The target was a prokaryotic-type class I peptide chain release factors domain-containing protein.

Target sequence: MPSGIDHPAAWPVPELLKRCDVKRLRRGGPGGQHRNKVETAVIVHDPVSGQSGEGNERRSQEANRQVAIFRLRVNLAIHVIDEIDLSATPSELWRSRLRSGKVSVNPTHDDFPALLAEAITVLQAESWDVSAAATRLGCSTSQLVKFLKNESAAFALLNRHRDQLGLKRLK

Starting minibinder sequence: MPIVFTAKGVTYRFESSEELMEFLEFLAEEYGLDDLDPDEPFDENGQPTEEFEDHLILLGENPRVAEAYREWLRRKGQ

Computed backbone of the complex, before any changes:
């Protein structure tokens, strides 16, 4: 299994879950009172980071638990930005997704939050210079931007930092 | 159709998509700046697609690109 960076969004899921609280909830909605009594919604909360993920749209608790974990890991990638030694990047996981300078990942794949965390962490280390981050990560600038657009909150984070730097917002 | 974009106060102007691609090739060959790989860079009118325009802005923010553009213009007699 190729390793990502040392970041909670990239940890093996069982290791992450050791510090998390998992709760089942009754799902409310327009489907009537029977849906309100079904305990299929799941919240996974990480008290260390304060981040959570919720799965509430699937038929089974286990499917919703997997959704909640995925969403937690995405939120960790966006909101927990650790300092990193750039010599540890690109990670084995990131390199496994490169094909001739193009980043190949389905944004619903379990590896996506780990890859997202790596991209954001490198961006911060490069002072939000997209070209420098792309060079570090071994992909083109266009491919890094396209990758970030897979998660609107991550793209918004990039634009917020660009605005703080007096640079044009990307579209 | 002219292509114009501004990044960090530098205005880049090209009279056509062909001229812009000449500049990008100049960047790659002379300055080692080969960082663009959009699938569809231009629309049917020869204007940059929205995605490519983002990448041109990012490229133009590099001071080495601004330097290269000034050298490229000098060689063309402008």
């Amino acid at each position: 299994m190729p390793s990502g960076i040392d970041h909670p969004a990239a940890w093996p899921v069982p290791e992450l879950l050791k510090r998390c609280d998992v709760k089942r909830l009754r799902r409310g909605g327009p489907g009537g009172q029977h849906r309100n009594k079904v305990e299929t919604a799941v919240i996974v909360h990480d008290p260390v980071s304060g981040q959570s993920g919720e799965g509430n749209e699937r038929r089974s608790q286990e499917a919703n638990r997997q959704v909640a974990i995925f969403r937690l890991r995405v939120n960790l990638a966006i909101h927990v930005i650790d300092e990193i030694d750039l010599s540890a990047t690109p990670s084995e996981l990131w390199r496994s997704r490169l094909r001739s300078g193009k980043v190949s990942v389905n944004p619903t794949h379990d590896d996506f939050p780990a890859l997202l965390a790596e991209a954001i962490t490198v961006l911060q280390a490069e002072s939000w210079d997209v070209s420098a981050a792309a060079t570090r990560l071994g992909c083109s600038t266009s491919q890094l931007v396209k990758f970030l657009k897979n998660e609107s909150a991550a793209f918004a984070l990039l634009n917020r930092h660009r605005d703080q730097l007096g640079l044009k917002r990307l579209k | 159709m002219p292509i114009v974009f501004t990044a960090k106060g530098v205005t880049y102007r090209f009279e056509s998509s062909e001229e812009l691609m000449e500049f990008l090739e100049f960047l790659a060959e002379e300055y080692g700046l080969d960082d663009l790989d959009p699938d569809e860079p231009f629309d049917e009118n020869g204007q940059p697609t929205e995605e490519f325009e983002d990448h041109l802005i990012l490229l133009g923010e590099n001071p080495r690109v601004a330097e290269a553009y000034r050298e490229w213009l000098r060689r063309k007699g402008q």

The structures and binding outcomes described here were all computed, with no experimental measurement behind them.

The first step changed His55 to Phe in the binder's second helix. With this change, the predicted hold on the target was about the same, and the starting design remained the running best. Histidine had only grazed the target's Thr141 and Ser142, and phenylalanine did likewise. Exchanging a polar ring for a nonpolar one apparently mattered little when neither sat closely against the surface.

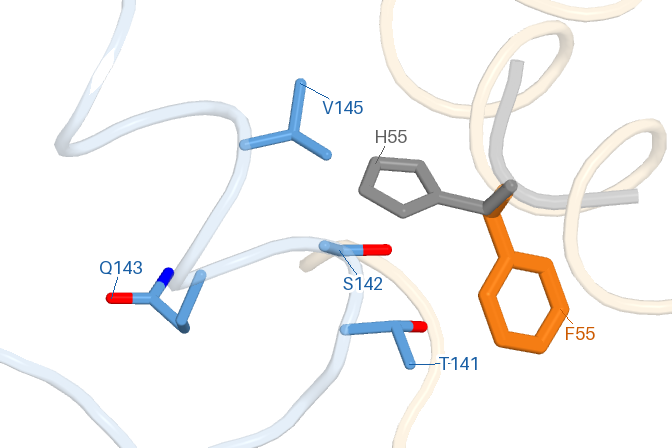
His55 to Phe, with the old side chain in gray, the new one in orange, and target residues Thr141, Ser142, Gln143 and Val145 in blue. Only one of the repeated predictions is pictured each time, with dashes for its possible hydrogen bonds; the description keeps to bonds found in a majority of the models.

For Asp54 to Gln, in the same helix, the model expected binding to rise, and the variant became the running best. Aspartate had formed a salt bridge with the target's Lys149 and rested against Leu170 and Lys171. Glutamine gave up the salt bridge and the Lys171 packing, but kept the Leu170 contact and a hydrogen bond to the Lys171 backbone. Elsewhere, binder Ile57 left target Lys168, while binder Asn62 gained packing and a hydrogen bond with target Ser131. The longer, neutral side chain may have let the helix settle more favorably.

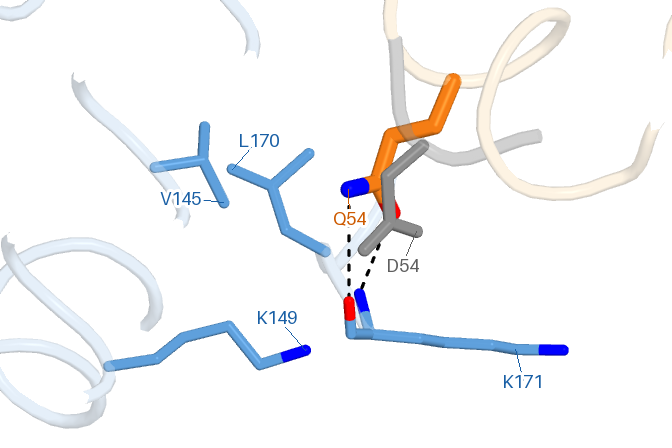
Asp54 to Gln, with target residues Val145, Lys149, Leu170 and Lys171.

The next step combined Leu33 to Tyr and Asp35 to Asn, in a binder loop, with Leu58 to Val in the second helix. By prediction, these left the binder holding the target far less tightly, and they were dropped. Leu33 had lain against target Thr135, Asp35 had hydrogen-bonded to target Thr141, and Leu58 had nestled among the target's Val130, Thr141 and Leu170. The variant could not be placed reliably, and the loss could not be assigned to any one change.

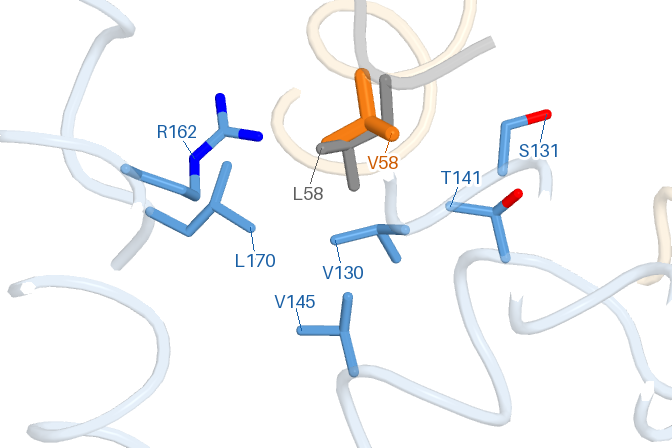
Leu58 to Val, with target residues including Val130, Thr141 and Leu170.

With Leu59 to Tyr, also in the second helix, the binder's modelled grip loosened greatly, so leucine stayed. It had only brushed the target's Ser131, and the tyrosine variant had no dependable bound arrangement. So light a contact did not explain the loss, although a bulky ring might have disturbed the seating of the helix.

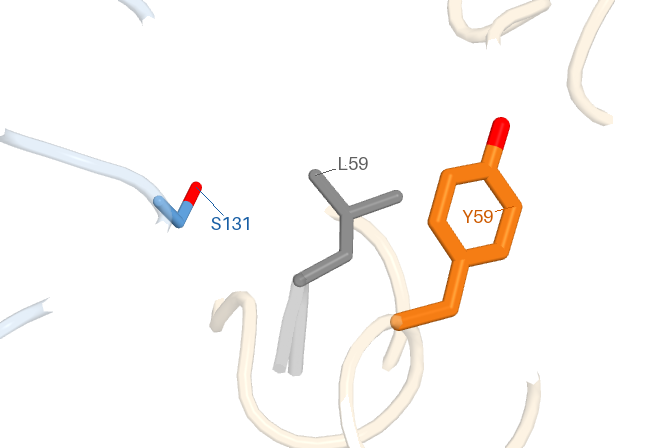
Leu59 to Tyr, with target residue Ser131.

For His55 to Trp, Leu59 to Trp and Glu61 to Tyr together, the model expected binding to fall steeply, and none was kept. In the running best, binder His55 now hydrogen-bonded to target Ser142, while binder Glu61 formed a salt bridge with target Arg162 and leaned on Leu167. No trustworthy complex emerged for the variant. Crowding from three large rings on one helix and loss of the charge pair were both plausible causes.

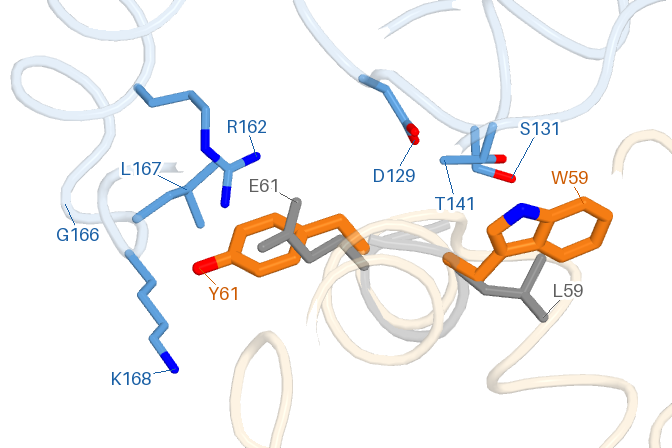
Glu61 to Tyr and Leu59 to Trp, overlaid on the earlier design's pose, with target residues including Ser131, Arg162 and Leu167.

His55 to Ile, the following step, left the binder gripping more tightly in the prediction and was carried forward. The histidine's hydrogen bond to target Ser142 gave way to packing against both Thr141 and Ser142. Although these target residues are polar, their carbon atoms offer some nonpolar surface. A compact, branched side chain seemed to fit it better than either histidine or the phenylalanine tried earlier.

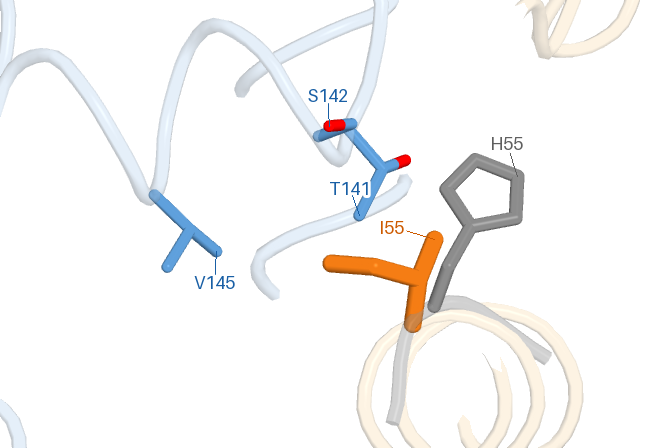
His55 to Ile, with target residues Thr141, Ser142 and Val145.

With Leu58 to Ala, the computed hold weakened sharply, and the change was discarded. Leucine had reached from the second helix to the target's Val130, Thr141 and Leu170, whereas the alanine variant found no convincing position on the target. A lone methyl group probably could not cover this largely hydrophobic patch. Because the change came alone, it singled out Leu58 as a likely anchor.

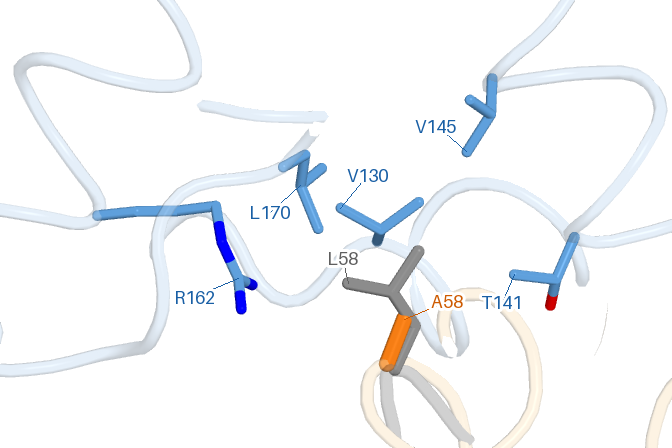
Leu58 to Ala, overlaid on the earlier design's pose, with target residues including Val130, Thr141 and Leu170.

For Pro38 to Ile, in a binder loop, the model expected stronger binding, and this became the running best. Proline had made no lasting contact, and isoleucine only skimmed target Ser142, but the neighboring binder residue Asp37 gained a hydrogen bond to target Gln143. Proline restricts the backbone, so replacing it may have allowed the loop to present Asp37 better.

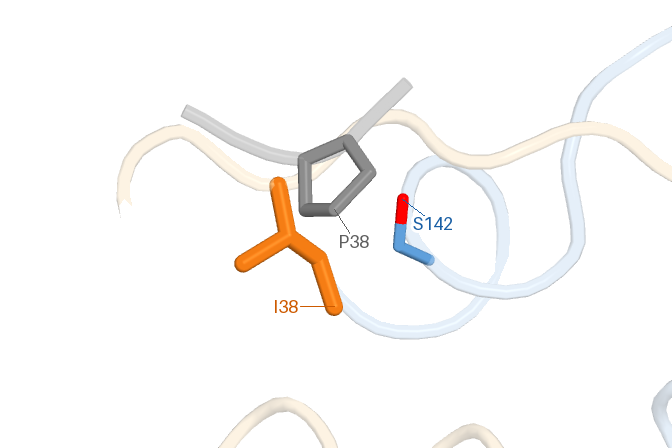
Pro38 to Ile, with target residue Ser142.

Together, Asp34 to Leu, Asp37 to Tyr and Leu58 to Asn were predicted to leave the binder much more weakly attached, and the running best stood. By then, binder Asp34 lay against target Ser140 and hydrogen-bonded to Thr141. Binder Asp37 made a salt bridge with target Lys102 and hydrogen bonds with Ser142 and Gln143. The variant's placement was too uncertain to read. It removed two carboxylates from polar partners and put an amide at the hydrophobic anchor, any of which could have been costly.

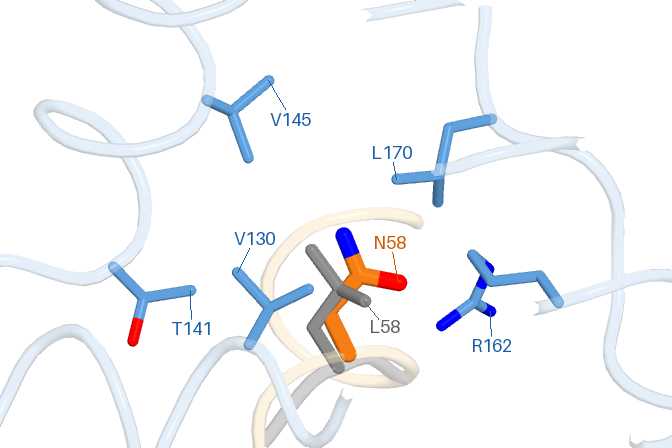
Leu58 to Asn, overlaid on the earlier design's pose, with target residues including Val130, Thr141 and Leu170.

With Lys8 to Arg and Asp35 to Leu in the binder's loops, plus Leu59 to Phe in its second helix, the predicted hold loosened greatly, and all three were set aside. Arginine rested on target Leu167 as lysine had, and position 35 still only grazed target Ser140. Phenylalanine pressed against the target's Ser131 and Thr141, which Leu59 had merely brushed. These contacts did not account for the loss, though it echoed the earlier variants with an aromatic ring at position 59.

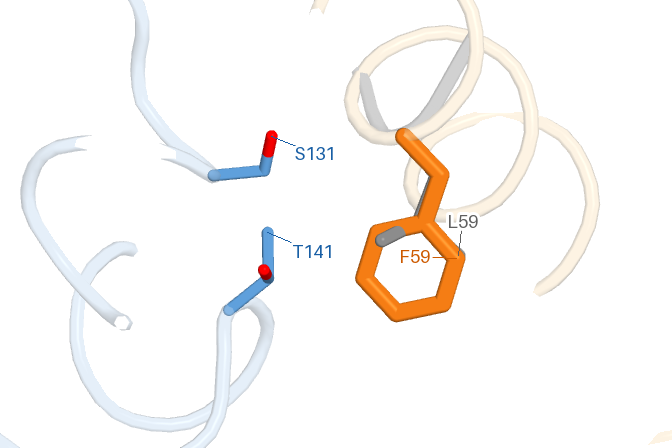
Leu59 to Phe, with target residues Ser131 and Thr141.

For Gln54 to Asp, which restored the starting residue, the model expected binding to fall, so glutamine was retained. Aspartate recovered the salt bridge with target Lys149 and the packing against Lys171, and binder Thr6 gained a backbone hydrogen bond to target Lys168. However, binder Asp34 lost its contacts with the target's Ser140 and Thr141. The local gains seemed to come at a greater cost elsewhere.

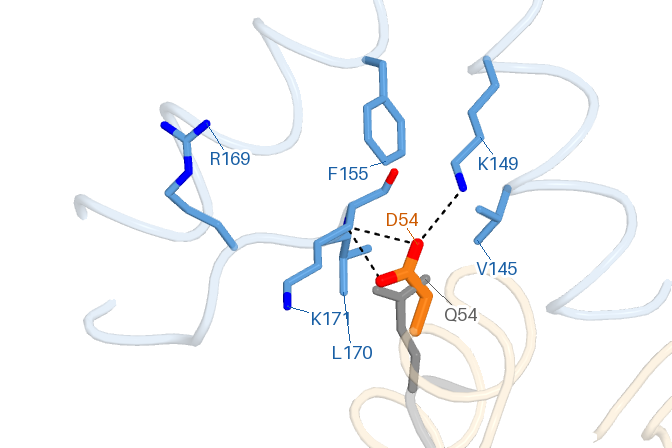
Gln54 to Asp, with target residues including Lys149, Leu170 and Lys171.

The next step changed Thr6 to Glu in the binder's first strand, Glu25 to Arg in its first helix and Leu36 to Val in a loop. As modelled, these left it binding more tightly, and all three entered the running best. None of the positions touched the target consistently before or after, so the contacts offered no explanation. An effect on the binder's own fold or loop shape was possible, but no single change could be credited.

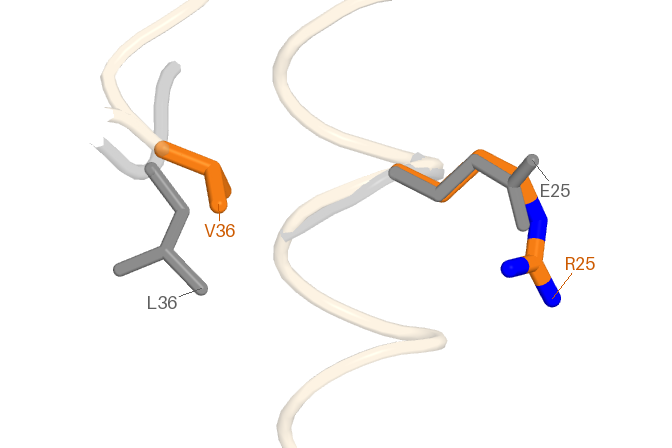
Leu36 to Val and Glu25 to Arg, with no target residue near enough to be drawn.

With Gln54 to Asp made on this updated design, the computed grip slackened sharply, and glutamine again stayed. The salt bridge to target Lys149 returned, but binder Asn62 lost its hydrogen bond and packing with target Ser131, the same contacts that had appeared when glutamine was introduced. This supported the idea that position 54 influenced how distant parts of the binder met the target.

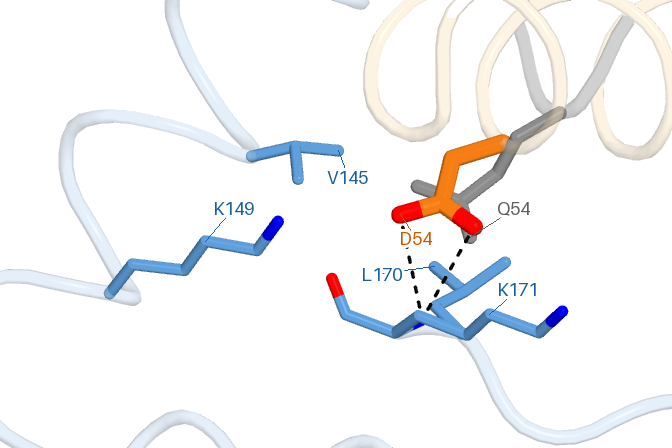
Gln54 to Asp, with target residues Val145, Lys149, Leu170 and Lys171.

For Ile38 to Asp, Gln54 to Asp and Ile55 to Phe, the model expected a large fall in binding, and the set was rejected. The binder shifted on the target, and its Asp54, Glu51 and Glu53 formed salt bridges with target Lys149, Lys146 and Lys171, respectively. Position 38 still just skimmed target Ser142, while Phe55 lost isoleucine's close packing. Binder Asp37 also lost its backbone hydrogen bond to target Ser142, and binder Asn62 parted from target Ser131. Exposed salt bridges compete with water, which may be why they failed to compensate.

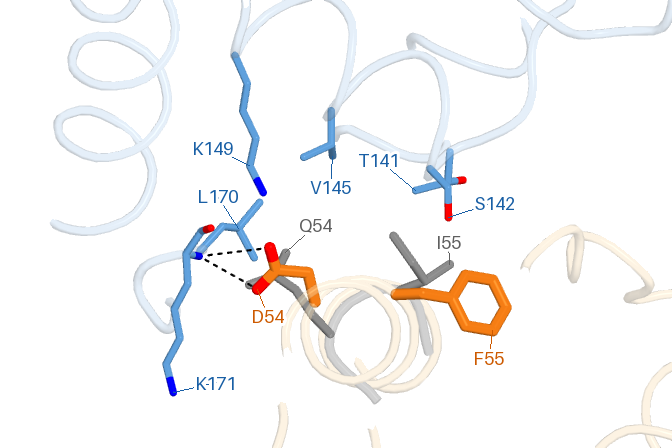
Gln54 to Asp and Ile55 to Phe, with target residues including Thr141, Ser142, Lys149 and Lys171.

On its own, Ile55 to Phe was predicted to leave the binder less tightly bound, and isoleucine was kept. Phenylalanine maintained packing against target Thr141 but not Ser142. Both side chains are hydrophobic, so shape was the likelier distinction, consistent with phenylalanine having offered no advantage over histidine.

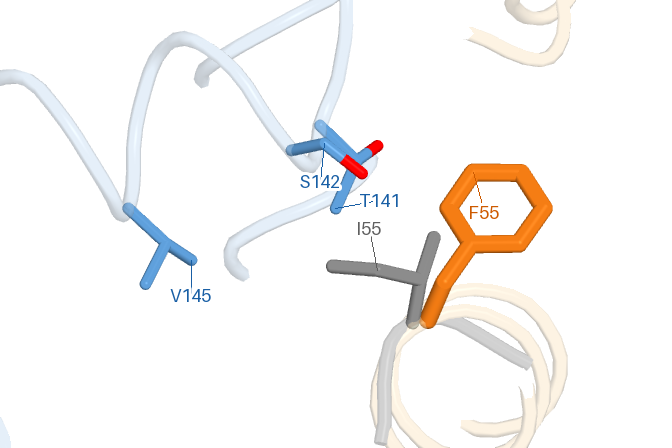
Ile55 to Phe, with target residues Thr141, Ser142 and Val145.

With Gly32 to Leu and Asp37 to Asn in the binder's loop, and Glu61 to Leu in its second helix, the expected hold became far looser, and the running best was unchanged. Gly32 had lightly touched target Thr135, Asp37 had hydrogen-bonded to target Ser142 and Gln143, and Glu61 had paired with target Arg162. The variant could not be positioned with confidence. The loss of either charge, or of glycine's flexibility, might have contributed.

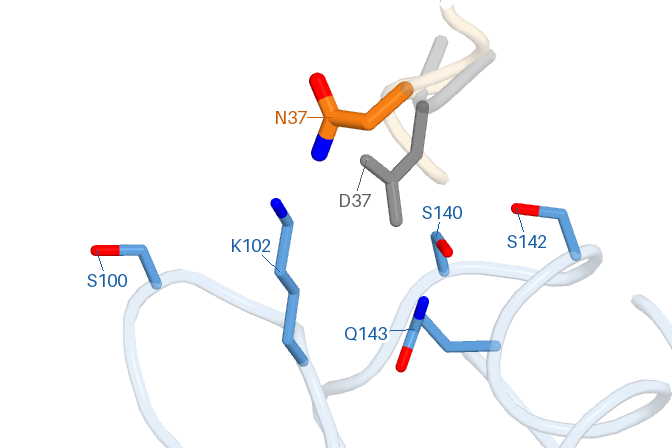
Asp37 to Asn, overlaid on the earlier design's pose, with target residues including Lys102, Ser142 and Gln143.

The best design overall carried Thr6 to Glu, Glu25 to Arg, Leu36 to Val, Pro38 to Ile, Asp54 to Gln and His55 to Ile. Its predicted binding was far better than that of the start, and its interface was modelled with confidence.

Final sequence: MPIVFEAKGVTYRFESSEELMEFLRFLAEEYGLDDVDIDEPFDENGQPTEEFEQILILLGENPRVAEAYREWLRRKGQ

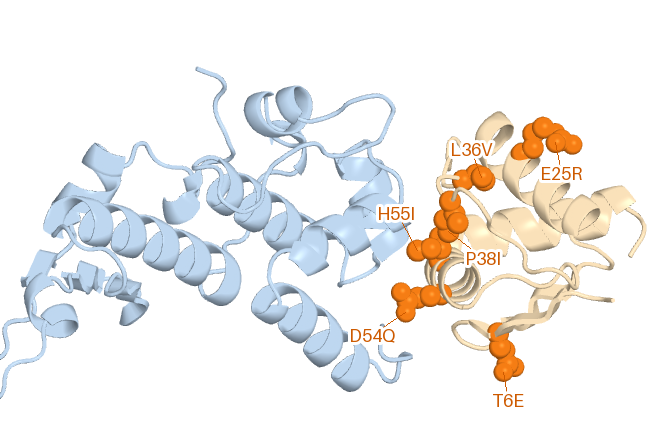
The whole final complex, with the target in pale blue, the binder in pale orange and the side chains that differ from the start as orange spheres.

The predictions favored an interface carried mainly by the binder's second helix. That meant a leucine at position 58 against the target's Val130, Thr141 and Leu170, a branched aliphatic isoleucine at 55 against Thr141 and Ser142, and a neutral glutamine at 54 reaching Leu170 and the Lys171 backbone. Around this core, binder Glu61 paired with target Arg162, binder Lys8 and Glu61 rested on target Leu167, and binder Asn62 and Asp37 hydrogen-bonded to target Ser131 and to Ser142 and Gln143, respectively. None of these four supporting residues was changed alone, so their individual importance was less certain. Beside Asp37, isoleucine was preferred to proline.

The predictions disfavored shrinking binder Leu58, placing an aromatic ring at 59, trading Ile55 for phenylalanine, and returning to aspartate at 54, even though it supplied a salt bridge.